# A Minibinder at the Strands and Loops of a Ubiquitin-Like Protein

An arginine projects from a strand of the target, placing a positive charge beside a patch of leucine and valine side chains. The target is the ubiquitin-60S ribosomal protein L40-like protein of rays (Batoidea), and its partner is a helical minibinder of 80 residues. Every structure and every effect on binding described here is computed by a predictive model, not measured.

Target: MGKTYQVFVNGLKGKTNTIDIGESEDDFKRMTVLSLKKKVVEKVLSEVGDTCDLRLLFSNEQLEDKKTLADYGIQDRSTILAVLGLVGGGMYSE

Starting binder: QSSLWPKSLLVDLANTGLYILYENGLMSKKRAKKILRRIKRYIKRRSKKELLKFQNKAIYLIQNFEKKSEELVKFLEGVQ

Predicted complex (target, then binder):
Amino acid sequence: MGKTYQVFVNGLKGKTNTIDIGESEDDFKRMTVLSLKKKVVEKVLSEVGDTCDLRLLFSNEQLEDKKTLADYGIQDRSTILAVLGLVGGGMYSE
Amino acid sequence: QSSLWPKSLLVDLANTGLYILYENGLMSKKRAKKILRRIKRYIKRRSKKELLKFQNKAIYLIQNFEKKSEELVKFLEGVQ
């Protein structure tokens, strides 16, 4: 009620990107890493599409798709590093 | 902390930096591909200590791209 949960994502577009998760702490804690990746792609990488492999890291640990934000101790306004993998050269038609 | 990432993730980190440069008009697509191939070779050949330095500097420059764009260009172009 009234609080917006969000994370900051570095490493894309050369800037810090704010990703809004929602207004529920439970929804934030239960969000899977895969769902977060989809939000990042939709907001920041829409022109790159499905051809890139996005990896997210928190505290130097690579985040696994099926785990939740709570599993990694990610909190509201935590900063996450995004790293773009090579998937068939999709980023610049490689 | 400063533990060394797997080599595949270091390649992806380098690619992330090159993509930022390409997208911001600081490097051509052709040049970025050439540099990435050279960085892949560097990552394969260098010691754990050297790769940790590469990792930490790449992360720093990417996270501070708005202030360090020319440094990121020089860093990635200079990998041997």

That arginine, R55, forms a salt bridge with D12 in the binder's first helix. Along the same helix, N15 and T16 hydrogen-bond to the backbone of target L84, and I20 lies against target G11 and G14. The second helix meets the target's tail around Y92, while the third reaches target L81 and G14. Each step below starts from the best design so far.

## Step 1: Q1P

Q1, in the binder's opening loop, only grazes target N60. Relative to the starting design, Q1P makes the predicted interaction neither stronger nor weaker. Proline finds no lasting contact, although binder E66 now leans on target K15. The end of the chain probably contributes little, and the edit is not kept.

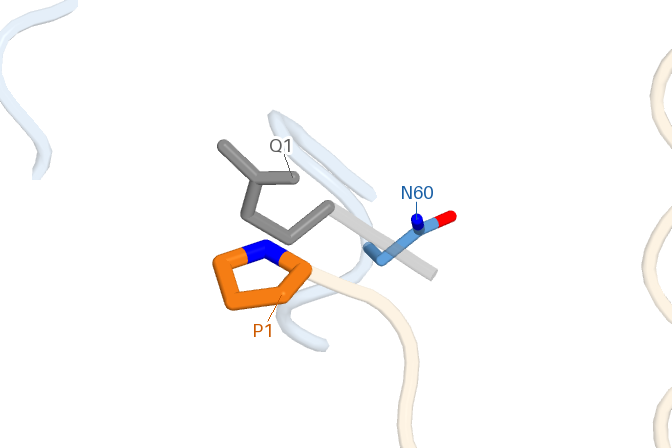
Q1P near target N60, with the old side chain in gray, the new one in orange and the target in blue. Dashes in these pictures mark polar contacts in a single prediction; the description keeps to bonds found in a majority of the models.

## Step 2: D12K/E66Y

Besides pairing with R55, binder D12 rests against target L84 and G85. E66, in the third helix, brushes target G14 and K15. In comparison to the starting design, the binder carrying D12K/E66Y shows a large loss of predicted affinity. It can no longer be placed reliably on the target, and both edits are dropped. Lysine plausibly turns attraction to R55 into repulsion, though the tyrosine may share the blame.

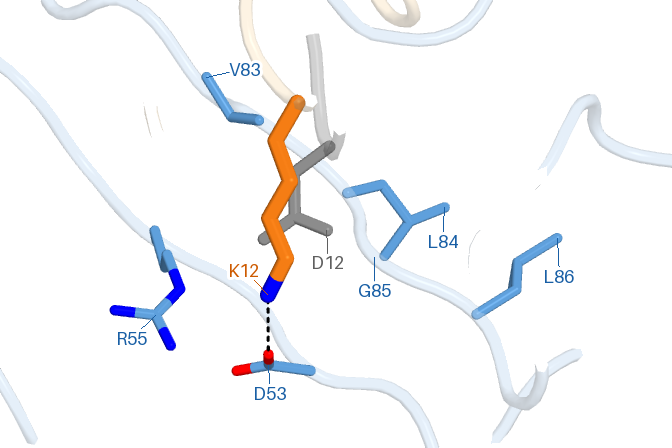
D12K with target D53, R55 and V83 through L86.

## Step 3: L18R

L18, in the first helix, lies just within reach of target Y92. When L18R is put into the binder, predicted affinity holds. The arginine settles against Y92 and the backbone of binder Q63 bonds to target N10, but D12 loses contact with target L84. These changes may offset one another, and leucine stays.

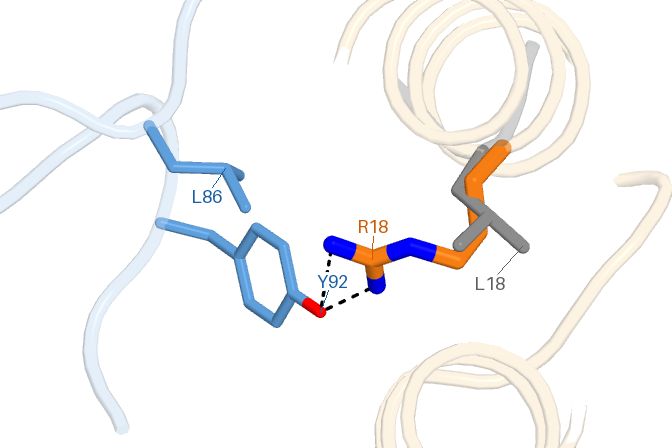
L18R beside target L86 and Y92.

## Step 4: L13R/E66P

L13, in the first helix, lightly contacts target V83, and E66 skims target G14 and K15. In the model, L13R/E66P seems highly unfavorable to binding. No dependable arrangement of the complex emerges, and the pair is discarded. Arginine may bring charge onto a nonpolar surface, and proline, lacking an amide hydrogen, may disrupt the third helix. Either could suffice.

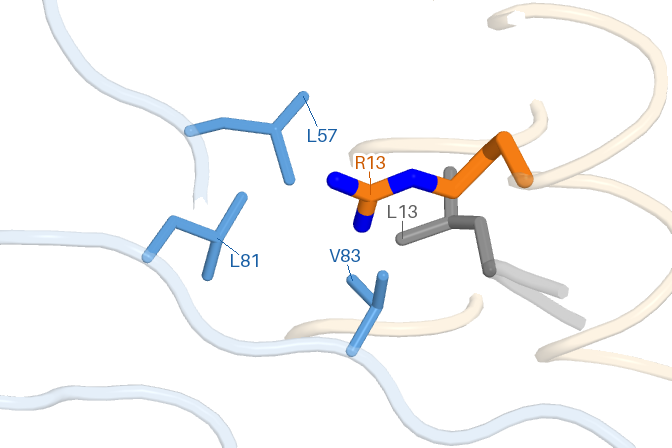
L13R with target L57, L81 and V83.

## Step 5: E66Q

E66Q removes a charge from the binder where it brushes target G14 and K15. Relative to the starting design, the result is predicted to be an equivalent binder. Glutamine hydrogen-bonds to the G14 backbone, but at the rim of an interface such a bond may merely replace one to water. The edit is not kept.

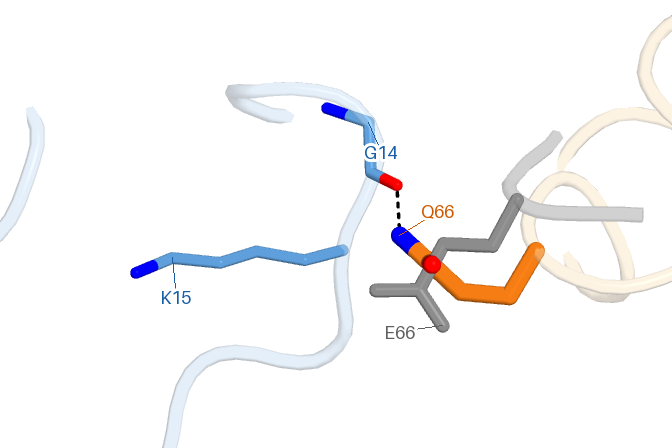
E66Q beside target G14 and K15.

## Step 6: L13M/Q63F

Binder L13 grazes target V83, and Q63, in the third helix, makes marginal contact with target N10 and L81. Once L13M/Q63F is made, the binder is expected to grip more loosely than the starting design does. Its placement is too uncertain to assign contacts. A rigid ring may fit poorly at 63, or methionine may disturb packing at 13. Neither edit is retained.

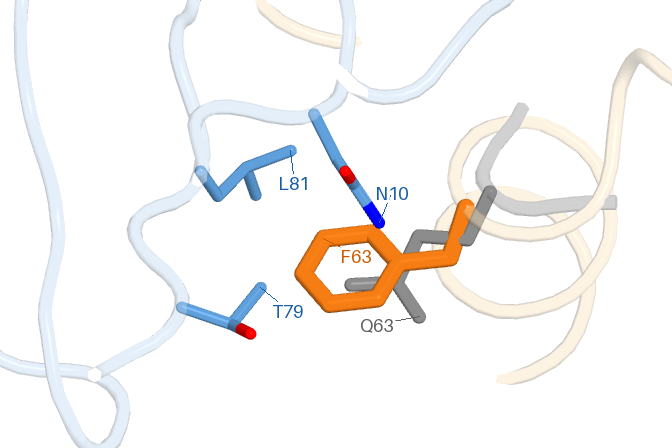
Q63F with target N10, T79 and L81.

## Step 7: E66D

E66D shortens the binder side chain that skims target G14 and K15 while preserving its charge. The modelled interaction is neither stronger nor weaker than that of the starting design. Aspartate keeps only a faint contact with G14. Together with E66Q, this suggests that neither the charge nor the exact length matters much here. Glutamate stays.

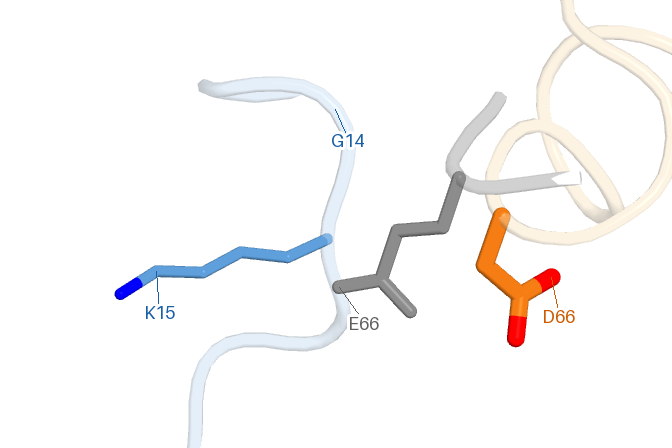
E66D next to target G14 and K15.

## Step 8: Q63M

Q63M replaces the binder's polar amide, loosely touching target N10 and L81, with a flexible nonpolar chain. Compared with the starting design, this binder shows a gain in predicted affinity.

Methionine lies against target T79 and L81, and its backbone hydrogen-bonds to N10. Elsewhere, binder W5 meets target N60 and bonds to its backbone, and E66 leans on target K15. An unbranched hydrophobic chain probably molds to this strand surface better than an amide, and perhaps better than the ring of step 6. Q63M is carried forward.

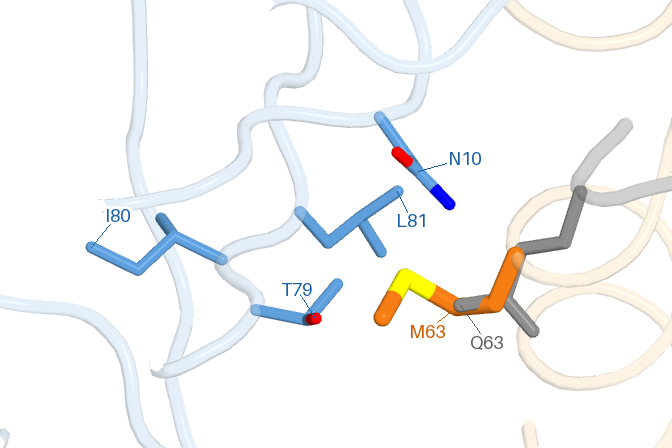
Q63M with target N10, T79, I80 and L81.

## Step 9: Y22V

Y22, in the first helix, makes only a glancing contact with target M91. When Y22V is put into the Q63M design, predicted affinity falls. Valine rests against target Y92, so the contacts do not explain the loss. One possibility is that a beta-branched residue suits the helix less well. Tyrosine stays.

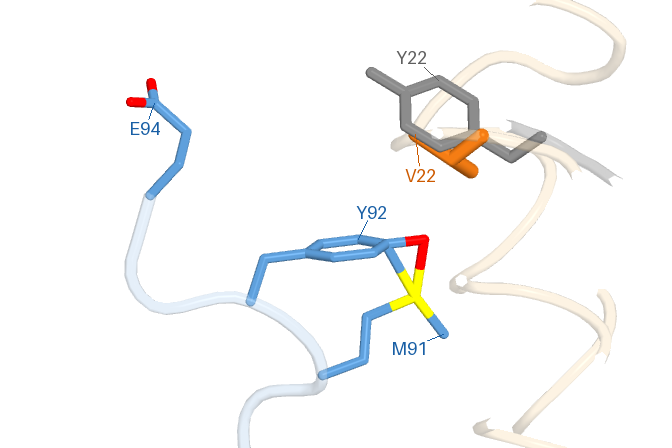
Y22V near target M91, Y92 and E94.

## Step 10: F65R

The ring of F65, in the third helix, covers target G14. Placed in the best design so far, F65R appears unfavorable to modelled binding.

Arginine nevertheless lies along target G14 and K15, hydrogen-bonding to their backbones and to N10. Binder S2 gains a bond to target N60, while E66 leaves target K15. The new bonds may not repay the cost of stripping water from a charge and removing a flat ring from the glycine. The edit is dropped.

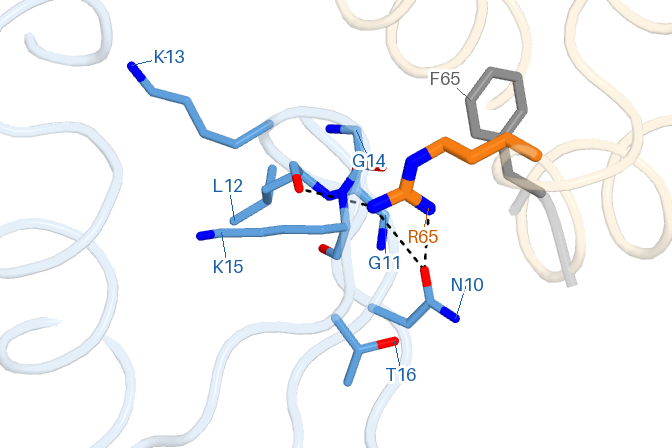
F65R beside the target stretch from N10 to T16.

## Step 11: Y19M/L36F

Y19, in the first helix, rests on target M91, and L36, in the second, just reaches target L86. Relative to the best design so far, Y19M/L36F is predicted to make a better binder.

M19 touches both L84 and M91 of the target, and F36 meets Y92. Binder S2 bonds to target N60, and N15 regains its bond to the target's L84 backbone. Fuller nonpolar packing along the tail is a likely cause, although this step cannot divide the credit. Both edits join Q63M.

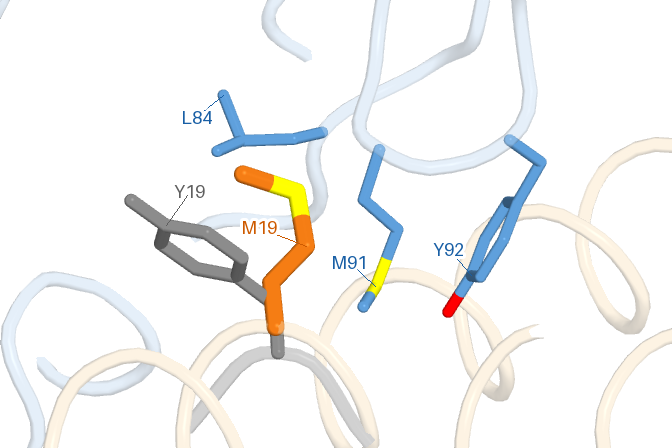
Y19M with target L84, M91 and Y92.

## Step 12: L13Y/K33I

Binder L13 now skims target L81 and V83, while K33, in the second helix, lies against target Y92. With L13Y/K33I, the binder is expected to grip more loosely than the best design so far.

Tyrosine presses on V83, and isoleucine keeps the Y92 contact. Binder L9 gains target L57, and the opening loop rearranges around target N60: S2 and W5 lose their earlier contacts, while S3 and W5 form new hydrogen bonds. The bulky tyrosine may displace the first helix, but K33I could also be responsible. Both are discarded.

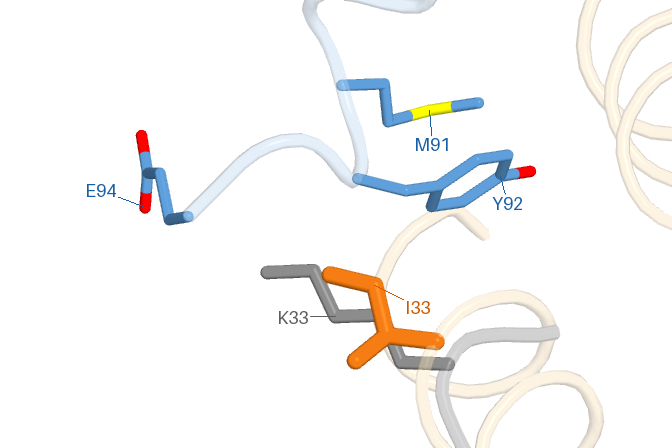
K33I near target M91, Y92 and E94.

## Step 13: I20N

I20, in the first helix, sets a hydrocarbon side chain against target G11 and G14. Relative to the best design so far, I20N makes the predicted interaction stronger. Asparagine hydrogen-bonds to the backbones of both glycines. Glycine leaves its backbone accessible, so this loop probably rewards a short amide that can reach its polar groups. I20N is carried forward with Y19M/L36F/Q63M.

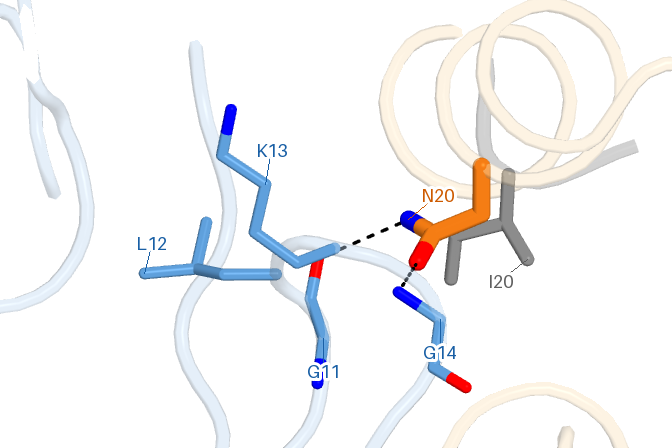
I20N at the target loop from G11 to G14.

## Step 14: N20F

N20F puts an aromatic ring where the binder's asparagine bonds to target G11 and G14. In comparison to the best design so far, this binder shows a large loss of predicted affinity. The model finds no convincing way to seat it. Since nonpolar isoleucine is accommodated here, lost hydrogen bonds are probably only part of the cause, and the ring may be too large. Asparagine stays.

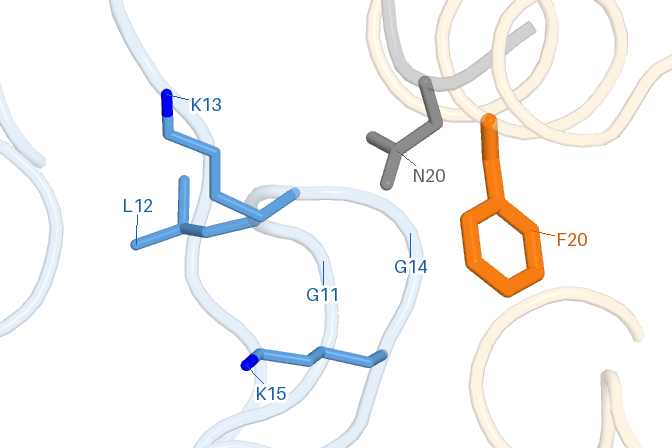
N20F with the target loop from G11 to K15.

## Step 15: V11A

V11, in the first helix, has no persistent contact with the target. When V11A is put into the best design so far, computed affinity holds. Alanine makes no lasting contact either, which probably explains the tolerance, although binder M19 and A32 now touch target Y92. The edit is not kept.

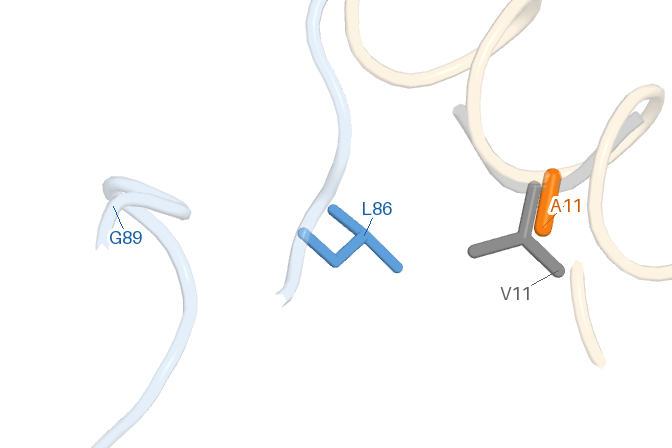
V11A with target L86 and G89.

## Step 16: M19Y

Binder M19 now rests on target L84, and M19Y restores the original residue. In the best design so far, the reversal seems inconsequential for predicted binding.

Tyrosine returns to target M91, binder N15 meets target Y92, and binder E23 forms a salt bridge with target K13. The M63 backbone loses its bond to target N10. Either side chain appears to serve at 19, hinting that L36F mattered more in step 11, though I20N has since changed the surroundings. Methionine stays.

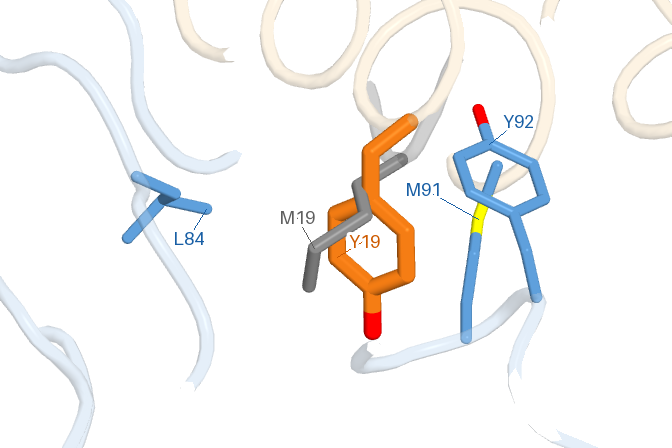
M19Y beside target L84, M91 and Y92.

## Step 17: I62M

I62, in the third helix, lightly contacts target G11 and L81. Relative to the best design so far, I62M is predicted to make a poorer binder. Methionine sits more firmly on L81, but binder N15 loses its bond to the target's L84 backbone, and M63 no longer lies against target N10. The longer chain may gain its contact by unsettling others, and the edit is dropped.

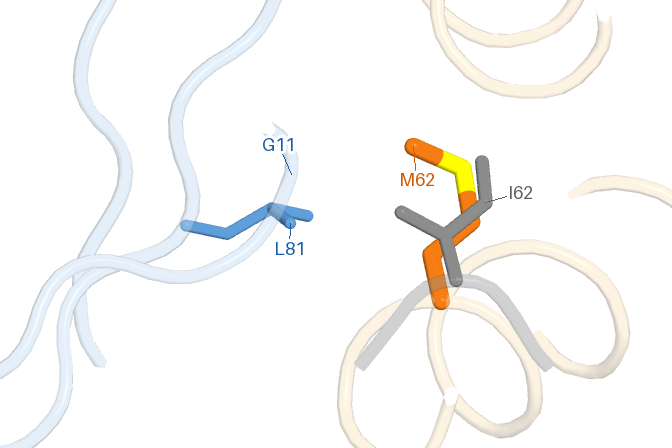
I62M with target G11 and L81.

## Step 18: Q1N

Q1N shortens the binder's first side chain, which grazes target N60. Once it is made, the binder is expected to grip about as tightly as the best design so far. Like proline before it, asparagine finds no stable partner, again suggesting a position of little consequence. Glutamine stays.

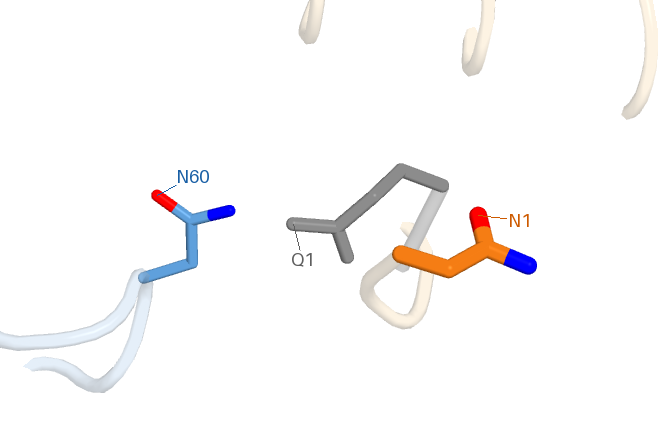
Q1N near target N60.

## The resulting design: Y19M/I20N/L36F/Q63M

The best design overall is the one reached in step 13, and it is predicted to bind far better than the starting design, with a confidently modelled interface.

Final binder: QSSLWPKSLLVDLANTGLMNLYENGLMSKKRAKKIFRRIKRYIKRRSKKELLKFQNKAIYLIMNFEKKSEELVKFLEGVQ

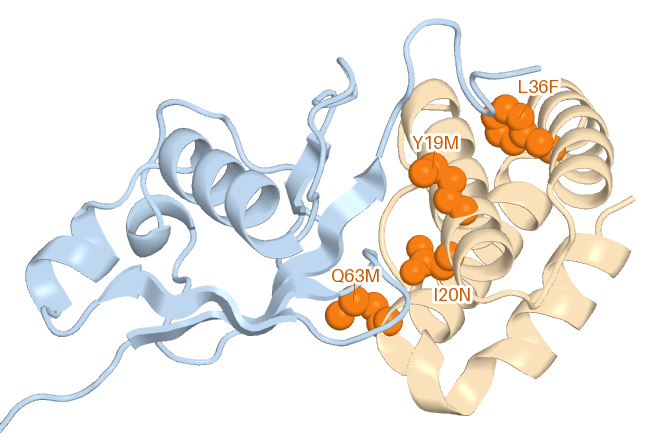
The whole final complex, with the target in pale blue, the binder in pale orange and the side chains of Y19M/I20N/L36F/Q63M as orange spheres.

## What this target wants from a binder

The predictions favor a first helix that meets the target's charge and exposed backbone with short polar side chains. Aspartate at 12 pairs with target R55, N15 and T16 bond to the backbone of target L84, and asparagine at 20 bonds to target G11 and G14. Of these, only position 20 is tested on its own.

Around them, the predictions favor nonpolar cover. Methionine at 63 lies over target T79 and L81, and phenylalanine at 65 over target G14, each supported by a single edit. Binder W5, L9 and I59 add untested packing against the strands. Position 19 accepts methionine or tyrosine. Phenylalanine at 36 may help, although its contact with target Y92 does not persist in the final model. Positions 1, 11, 18 and 66 tolerate the single edits tried.

The predictions disfavor a bulky ring at 20, valine at 22, methionine at 62 and arginine at 65. Reversing the charge at 12, replacing L13 and putting proline into the third helix also look risky, though each comes paired with another edit. Added contacts alone are a poor guide: new hydrogen bonds to the same target loop accompany a predicted gain at 20, no change at 66 and a loss at 65.